User: The target is a Death-on-curing family protein from Legionella, possibly just one domain of it, and the binder is a nanobody.

Target: MKELTYLNLQDIITLNEVILKHYPDEPTGLAKDKSLEATLNRITNHVHYNGVTGIFDIAALYAECLACQQCFNSANKRTALGSMIIFLLLNEMELNVQNDRASDMIVLLANGLVTTKELSLWLKFHCSYKPEEE

Starting design: EVQLVESGGGLVQAGGSLRLSCAASGRTSSLYAMGWFRQAPGKERTFVARIRWRNGNTYYADSVKGRFTISRDNAKNTVYLQMNSLKPEDTAIYYCAANTIYTGRYEYPYWGQGTQVTVSS

Predicted starting complex, target first:
């Protein structure tokens, strides 16, 4: 079984910073009453204790946890989308939809109109395996 | 945000070897892939080799496969290109290039200045 590559805390902090370079009027940094580390620990707990091992299930967890916990002062949904896409990228998957379409799914997830499992199934349908080339 | 500096180029006789180095600085924790491209006089820049930063997997152009080896030293944020069995056709300016997990797998926004490799017959 191939070992999966996960995002760490700094990957997600840096992603938020990268996004916000394009939006200088939006406040930066971590929200003071939230813990990004605790949010990431929830993802690993699902993997280690609840048997969540599928790439698309884990990608959807990144999206749900980051979109819903509001760990940043701004760009939480954009950071959630980016983290999901980077997790897929790190594990040889490519999401084959326009970014606007993927962004809409994150909004639906955050509003409770799409469940994490429904997002996982949507990812399975729209991703292709992009292995390393030799 | 990422700066690349190549070194190790020079003049070598056909059949010889050279080792190129590319040191990365800046936001290097974000690296996805680093690699080498080359440009012969009057020709288009072409892919030579790349290495995936986090998993270490390597990729080579067919023209260098079996002769060139790409490797990394994570402690030094440095990528090496060991070039063996050099041919006059390998004469080119060799450029180091990199991308990040934030820019995706297909674009290389970061480039070094280039280092000249000349293989005499």
């Amino acid at each position: 079984m191939k070992e999966l590559t996960y995002l760490n805390l700094q990957d997600i902090i840096t992603l938020n910073e990268v996004i916000l370079k394009h939006y200088p009027d939006e406040p930066t940094g971590l929200a003071k009453d939230k813990s990004l580390e605790a949010t990431l620990n929830r993802i690993t707990n699902h993997v280690h204790y609840n048997g969540v091992t599928g790439i698309f299930d884990i990608a959807a967890l990144y999206a749900e946890c980051l979109a819903c916990q509001q760990c940043f002062n701004s760009a939480n949904k954009r950071t959630a989308l980016g983290s999901m896409i980077i997790f897929l990228l790190l594990n040889e998957m490519e999401l084959n939809v326009q970014n606007d379409r993927a962004s809409d799914m994150i909004v639906l997830l955050a509003n409770g109109l799409v469940t994490t499992k429904e997002l996982s199934l949507w990812l399975k349908f729209h991703c292709s395996y992009k292995p390393e080339e030799e | 945000e990422v700066q690349l500096v190549e070194s190790g180029g020079g003049l070598v006789q056909a059949g010889g070897s050279l080792r190129l180095s590319c040191a990365a600085s800046g936001r290097t924790s974000s690296l996805y892939a680093m690699g080498w491209f080359r440009q012969a006089p009057g020709k288009e820049r072409t892919f030579v080799a790349r290495i995936r930063w986090r998993n270490g997997n390597t990729y080579y152009a067919d023209s260098v496969k079996g002769r060139f080896t790409i490797s990394r030293d994570n402690a030094k944020n440095t990528v090496y290109l060991q070039m063996n069995s050099l041919k006059p056709e390998d004469t080119a300016i060799y450029y180091c290039a990199a991308n990040t997990i934030y820019t995706g797998r297909y674009e290389y926004p970061y480039w070094g200045q280039g280092t000249q490799v000349t293989v005499s017959s």

How does the nanobody sit?

Expert: Its CDR3 residues Ile101 and Tyr102 rest on a helical patch formed by the target's Asp11, Thr14, Leu15 and Ile86. Binder arginines pair with the acidic Asp11, Glu92, Glu94 and Glu132, the last three in target loops. Numbering is sequential along each chain. Every structure and outcome here is computed, not measured.

User: Each step modifies the best design so far. What does phenylalanine in place of the binder's Arg52 do?

Expert: This CDR2 arginine forms salt bridges with the target's Glu92 and Glu132. The substitution ranks worse. Phenylalanine only rests against Glu132, probably too little here to repay the lost charge pairs.

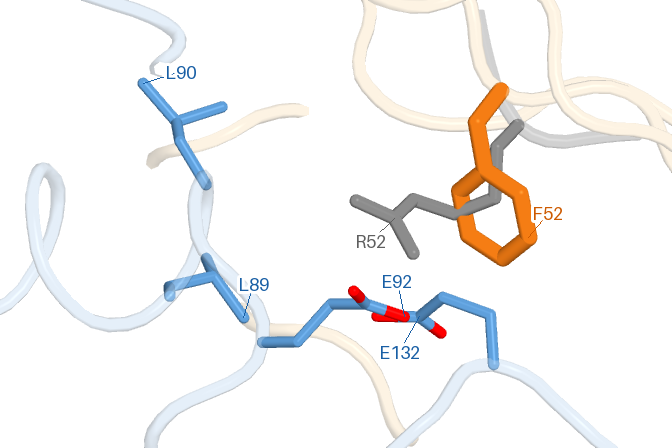
Phenylalanine (orange) in place of Arg52 (gray), with target residues including Glu92 and Glu132 in blue. Dashes in these pictures mark polar contacts in a single prediction; the text counts only contacts that most of the models share.

User: What about histidine in place of both Arg54 and Arg105, with glutamate in place of Tyr59?

Expert: In CDR2, Arg54 pairs with the target's Asp11 and Tyr59 lies against Glu132. Arg105, in CDR3, contacts Leu89, Met93 and Glu94. Predicted binding is far weaker, with no reliable pose. Trading positive charge for negative plausibly suits this acidic surface poorly.

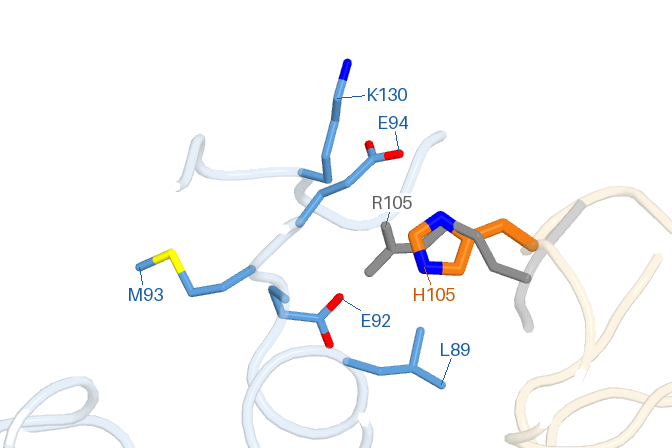
Histidine in place of Arg105, overlaid near target Leu89, Met93 and Glu94.

User: Tryptophan in place of both Tyr32 and Tyr102, with serine in place of Arg50?

Expert: Tyr32, in CDR1, leans on the target's Leu89, and Arg50, in CDR2, grazes Glu133. Tyr102 covers Thr14, Leu15 and Ile86 and hydrogen-bonds to Asp11's backbone. The calculation strongly disfavors the trio and finds no dependable placement. Crowding is possible, but no single substitution can be blamed.

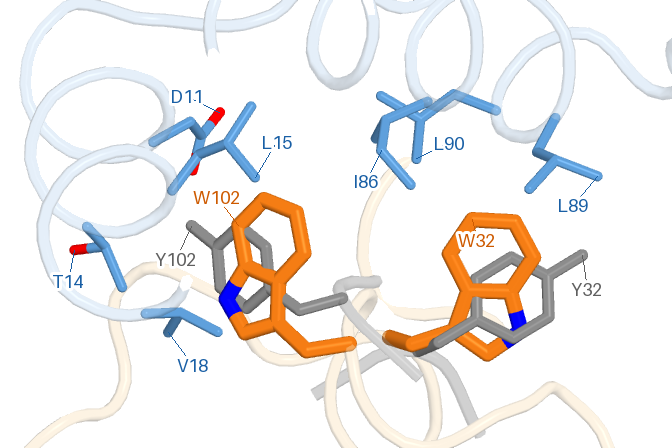
Tryptophans in place of Tyr32 and Tyr102, near target Leu15, Ile86 and Leu89.

User: Methionine in place of Tyr106?

Expert: This CDR3 tyrosine lies against the target's Glu94 and hydrogen-bonds to it. The modelled interaction gets weaker. Methionine merely brushes Glu134, so losing the hold on Glu94 is the likely cost.

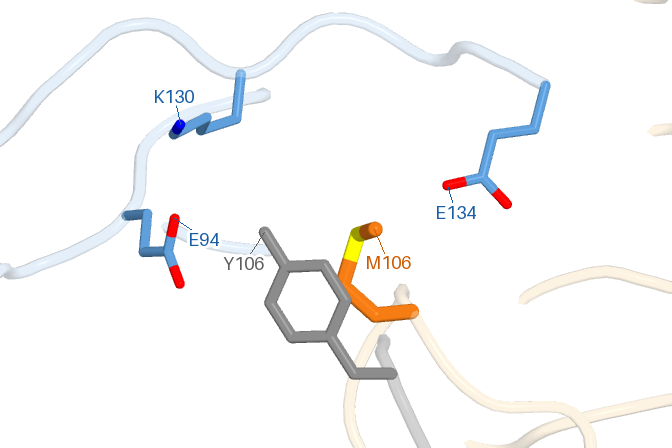
Methionine in place of Tyr106, near target Glu94 and Glu134.

User: Valine in place of Ile101?

Expert: Ile101 nestles against the target's Asp11 and Ile86. The variant ranks far worse and cannot be placed confidently. Valine is just one carbon smaller, which suggests this spot needs close filling.

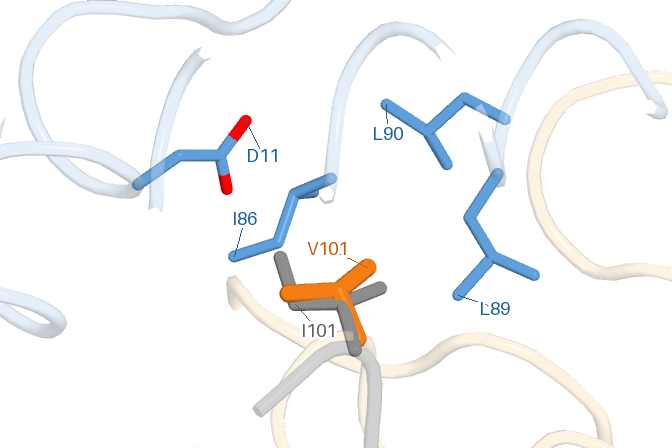
Valine in place of Ile101, near target Asp11 and Ile86.

User: Leucine in place of Tyr32?

Expert: The tyrosine rests on the target's Leu89. Predicted binding is stronger, making this the best design so far. Leucine keeps that contact, while the binder's Arg52, Asn57 and Arg105 gain hydrogen bonds, though two salt bridges go. A smaller side chain may let the neighboring loops settle differently.

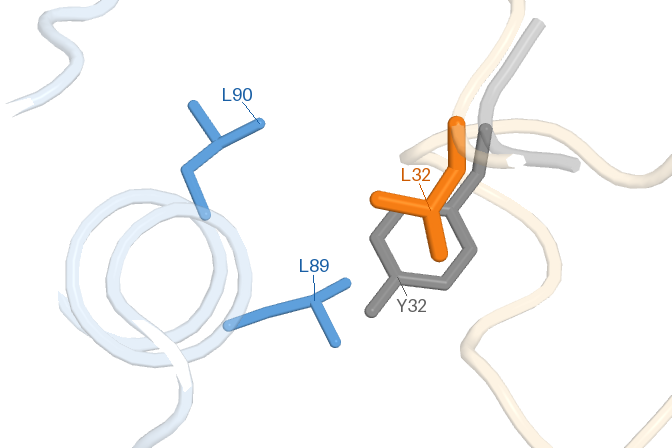
Leucine in place of Tyr32, near target Leu89 and Leu90.

User: With Leu32 carried forward, what about phenylalanine in place of Arg52?

Expert: Arg52 now hydrogen-bonds to the backbone of the target's Leu89 and pairs with Glu132. The substitution is strongly disfavored, leaving no trustworthy pose. Phenylalanine can supply neither interaction, and apparently nothing in this design compensates.

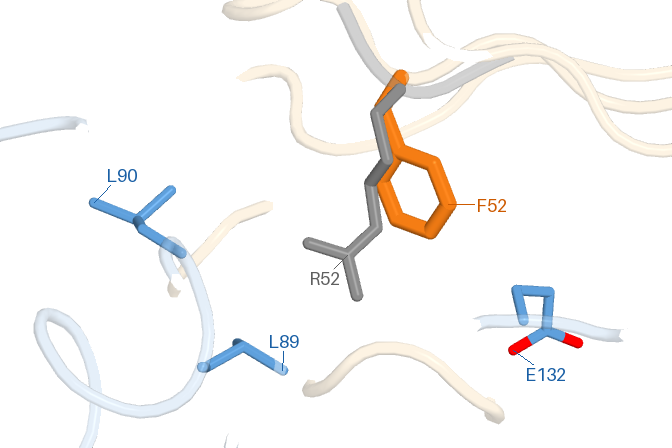
Phenylalanine in place of Arg52, near target Leu89 and Glu132.

User: Serine in place of Ile101?

Expert: The isoleucine still sits against the target's Asp11 and Ile86. The modelled interaction gets much weaker, and the placement is uncertain. Small, polar serine presumably leaves this partly hydrophobic spot underfilled.

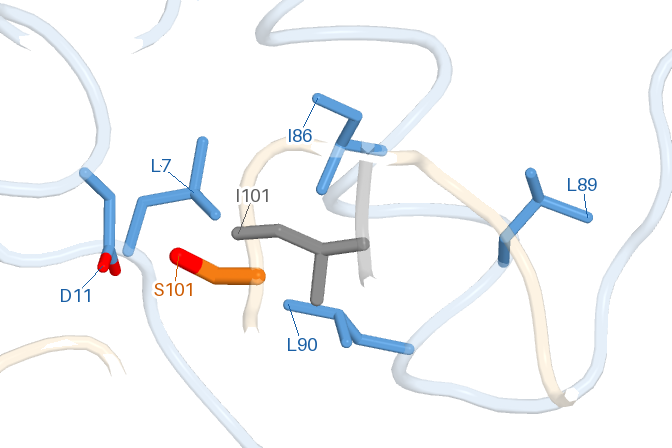
Serine in place of Ile101, near target Asp11 and Ile86.

User: Lysine in place of both Arg52 and Tyr59, with serine in place of Asn55?

Expert: All are in CDR2. Arg52 holds the target's Leu89 and Glu132, Tyr59 lies on Glu132 and Glu133, and Asn55 skims Thr5, Leu90 and Glu92. Together they rank far worse. The pose shifts, all three new residues make only glancing contact, and the binder's Arg27 nears the like-charged target Lys21. Positive charge alone seems insufficient.

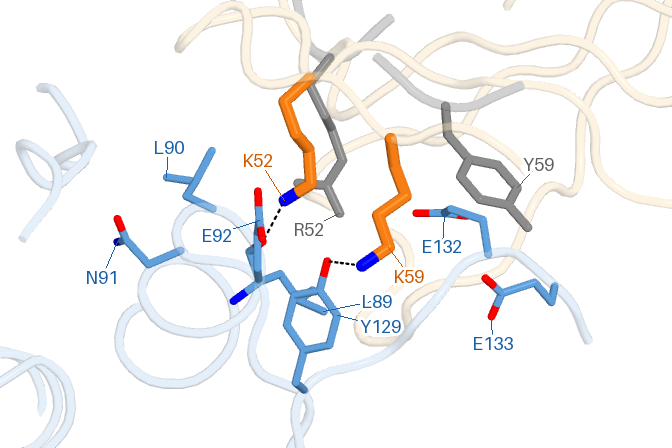
Lysines in place of Arg52 and Tyr59, near target Leu89, Glu92 and Glu132.

User: Asparagine in place of Leu32?

Expert: Leu32 touches the target's Leu89. Predicted binding is about the same, and leucine stays. Asparagine only grazes Leu90, while CDR3 swaps some polar contacts for others. Both residues are smaller than tyrosine, so size may matter more here than hydrophobicity.

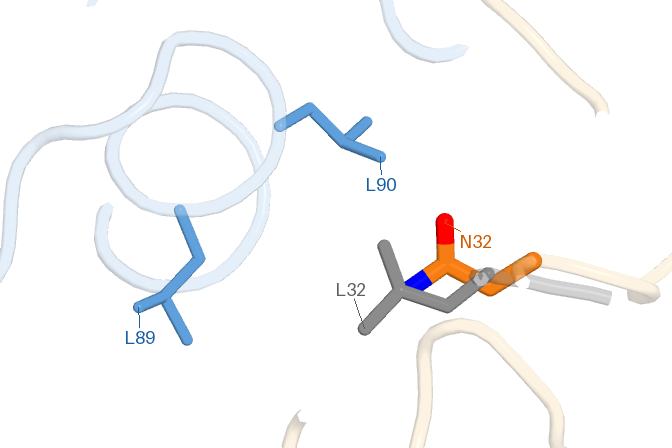
Asparagine in place of Leu32, near target Leu89 and Leu90.

User: Phenylalanine in place of Tyr106?

Expert: Tyr106 still rests on the target's Glu94 and hydrogen-bonds to it. The calculation disfavors the change. Without the hydroxyl, the ring hardly reaches Glu94, again suggesting that a grip on this glutamate matters.

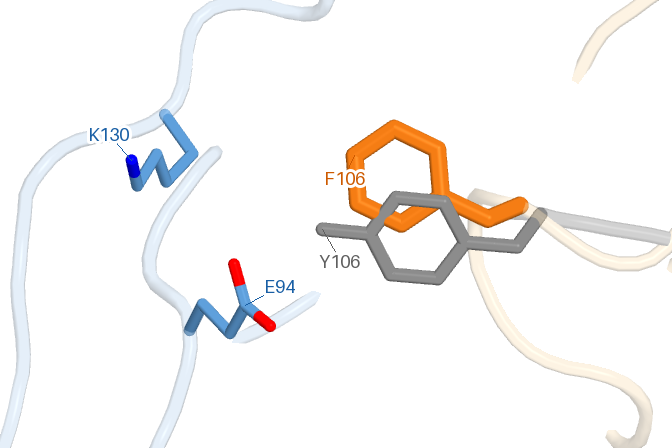
Phenylalanine in place of Tyr106, near target Glu94 and Lys130.

User: And phenylalanine in place of Tyr102?

Expert: Tyr102 covers the target's Thr14, Leu15 and Ile86 and bonds to Asp11's backbone. Predicted binding is far weaker. The ring keeps its packing, but that hydrogen bond disappears, and the binder's Tyr106 lets go of Glu94. The hydroxyl probably helps fix CDR3 in position.

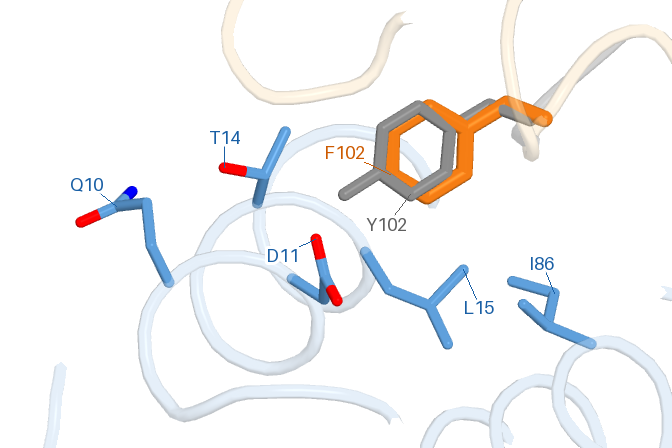
Phenylalanine in place of Tyr102, near target Asp11, Thr14, Leu15 and Ile86.

User: Serine in place of Asn55, alone?

Expert: Asn55 lightly touches the target's Thr5, Leu90 and Glu92. This ranks better and becomes the best design so far. Serine's own faint contacts don't explain it. The benefit may be indirect, as the binder's Tyr59 gains a backbone hydrogen bond with Pro131 and Ile101 reaches Leu90.

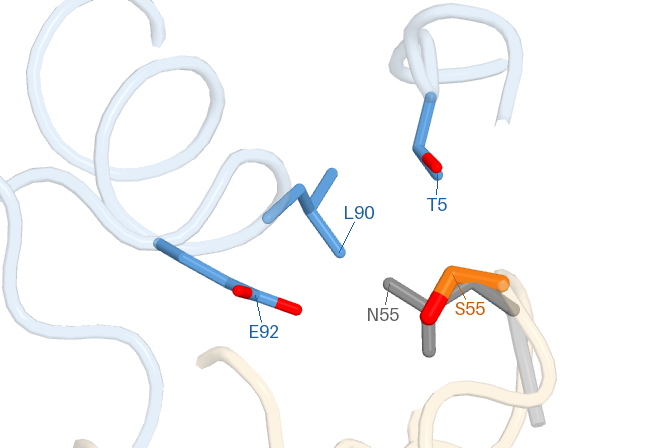
Serine in place of Asn55, near target Thr5, Leu90 and Glu92.

User: Keeping Leu32 and Ser55, what about lysine in place of Arg50, phenylalanine in place of Arg52 and methionine in place of Tyr106?

Expert: Arg50 and Arg52 hydrogen-bond to the target backbone at Glu133 and Leu89 respectively, and Tyr106 holds Glu94. The modelled interaction gets stronger, giving a new best design so far. Lys50 lies against Glu132 and Phe52 against Glu92. Met106 spans Leu89, Glu92 and Glu94, bonding to the last through its own backbone. Phe52 and Met106 each ranked worse alone in earlier designs, so their value appears to depend on their surroundings, and none of the three can take sole credit.

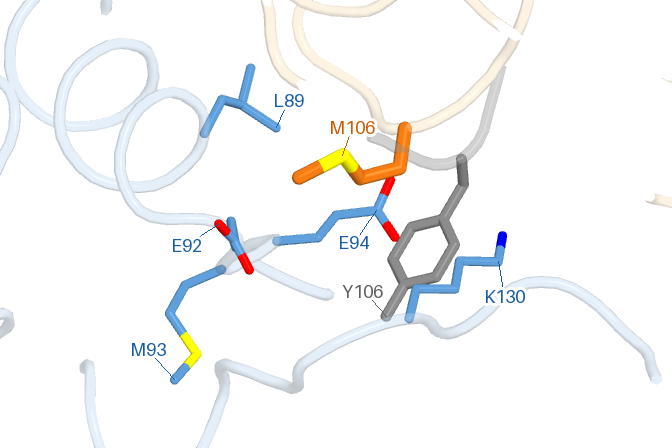
Methionine in place of Tyr106, overlaid near target Leu89, Glu92 and Glu94.

User: From there, phenylalanine in place of Ile101, arginine in place of Gly104 and proline in place of Tyr108?

Expert: Within CDR3, Ile101 contacts the target's Asp11, Ile86 and Leu90, Gly104 skims Ile85 and Leu89, and Tyr108 brushes Glu132. The set is heavily disfavored, with no credible pose. Added bulk or a backbone constrained by proline could distort the loop.

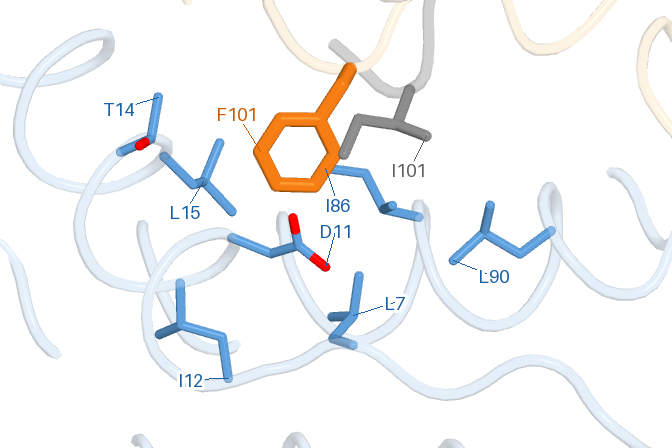
Phenylalanine in place of Ile101, near target Asp11, Ile86 and Leu90.

User: Glutamine in place of Arg27, asparagine in place of Tyr102 and threonine in place of Tyr108?

Expert: Arg27, in CDR1, grazes the target's Thr14 and Val18, and Tyr108 grazes Glu132. Tyr102 retains its helical patch and Asp11 bond. Predicted binding is much weaker, and no pose is convincing. Losing Tyr102 is the likeliest cause, although it isn't isolated here.

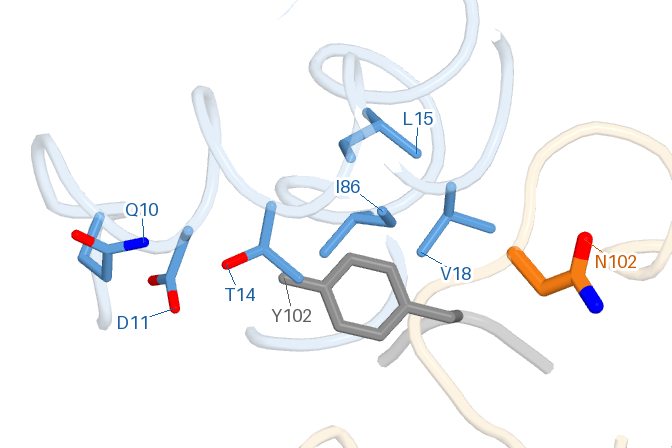
Asparagine in place of Tyr102, near target Asp11, Thr14, Leu15 and Ile86.

User: Valine in place of Tyr59?

Expert: Tyr59 now hydrogen-bonds to the target's Lys2 and Glu92 and lies against Glu92 and Tyr129. The ranking hardly moves, so tyrosine stays. Valine rests on Pro131 instead, suggesting those hydrogen bonds are dispensable.

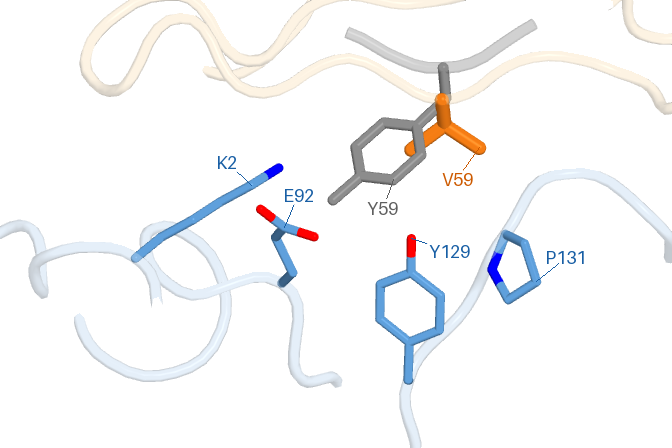
Valine in place of Tyr59, near target Lys2, Glu92, Tyr129 and Pro131.

User: Leucine in place of Phe52?

Expert: Phe52 lies against the target's Glu92. The modelled interaction gets weaker, so phenylalanine remains. Leucine also touches Glu92, but the binder's Phe47 loses Glu132 and Tyr59 trades Lys2 and Tyr129 for Pro131. In this setting, the flat ring may support its neighbors better.

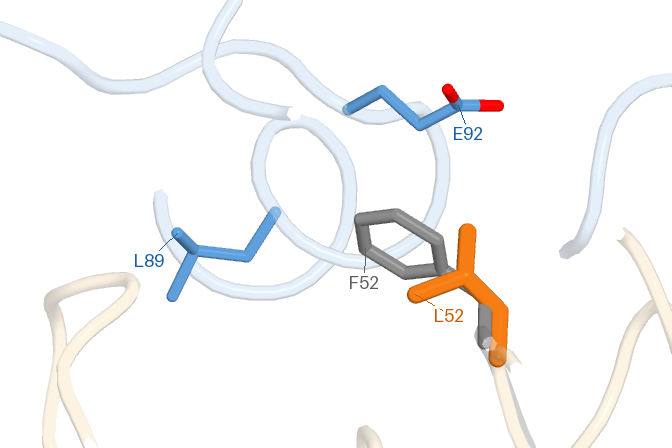
Leucine in place of Phe52, near target Leu89 and Glu92.

User: Which design is best overall?

Expert: The one carrying Leu32, Lys50, Phe52, Ser55 and Met106. It ranks far better than the start, and its predicted interface is confident.

Final design: EVQLVESGGGLVQAGGSLRLSCAASGRTSSLLAMGWFRQAPGKERTFVAKIFWRSGNTYYADSVKGRFTISRDNAKNTVYLQMNSLKPEDTAIYYCAANTIYTGRMEYPYWGQGTQVTVSS

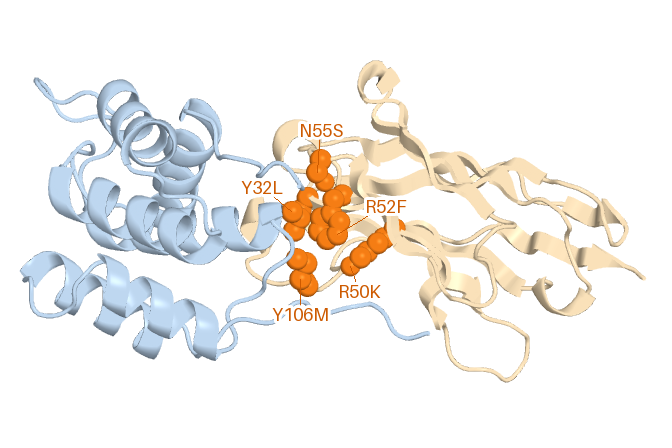
The final complex, target pale blue and binder pale orange, with side chains that differ from the start as orange spheres.

User: What does this target want from a binder?

Expert: The predictions favor isoleucine at binder position 101, filling the space by the target's Asp11, Ile86 and Leu90. They favor tyrosine at 102, covering Thr14, Leu15 and Ile86 while bonding to Asp11's backbone. Arg54 keeps a salt bridge to Asp11, though it is never varied alone. Smaller side chains than the originals suit 32 and 55, and 59 accepts tyrosine or valine.

Against the target's acidic loops, the calculation favors Lys50, Phe52 and Met106 as a set, packing along Glu132, Glu92 and Glu94. Avoid shrinking Ile101, removing Tyr102's hydroxyl, or giving up the polar contacts at 52 and 106 without other contacts to replace them.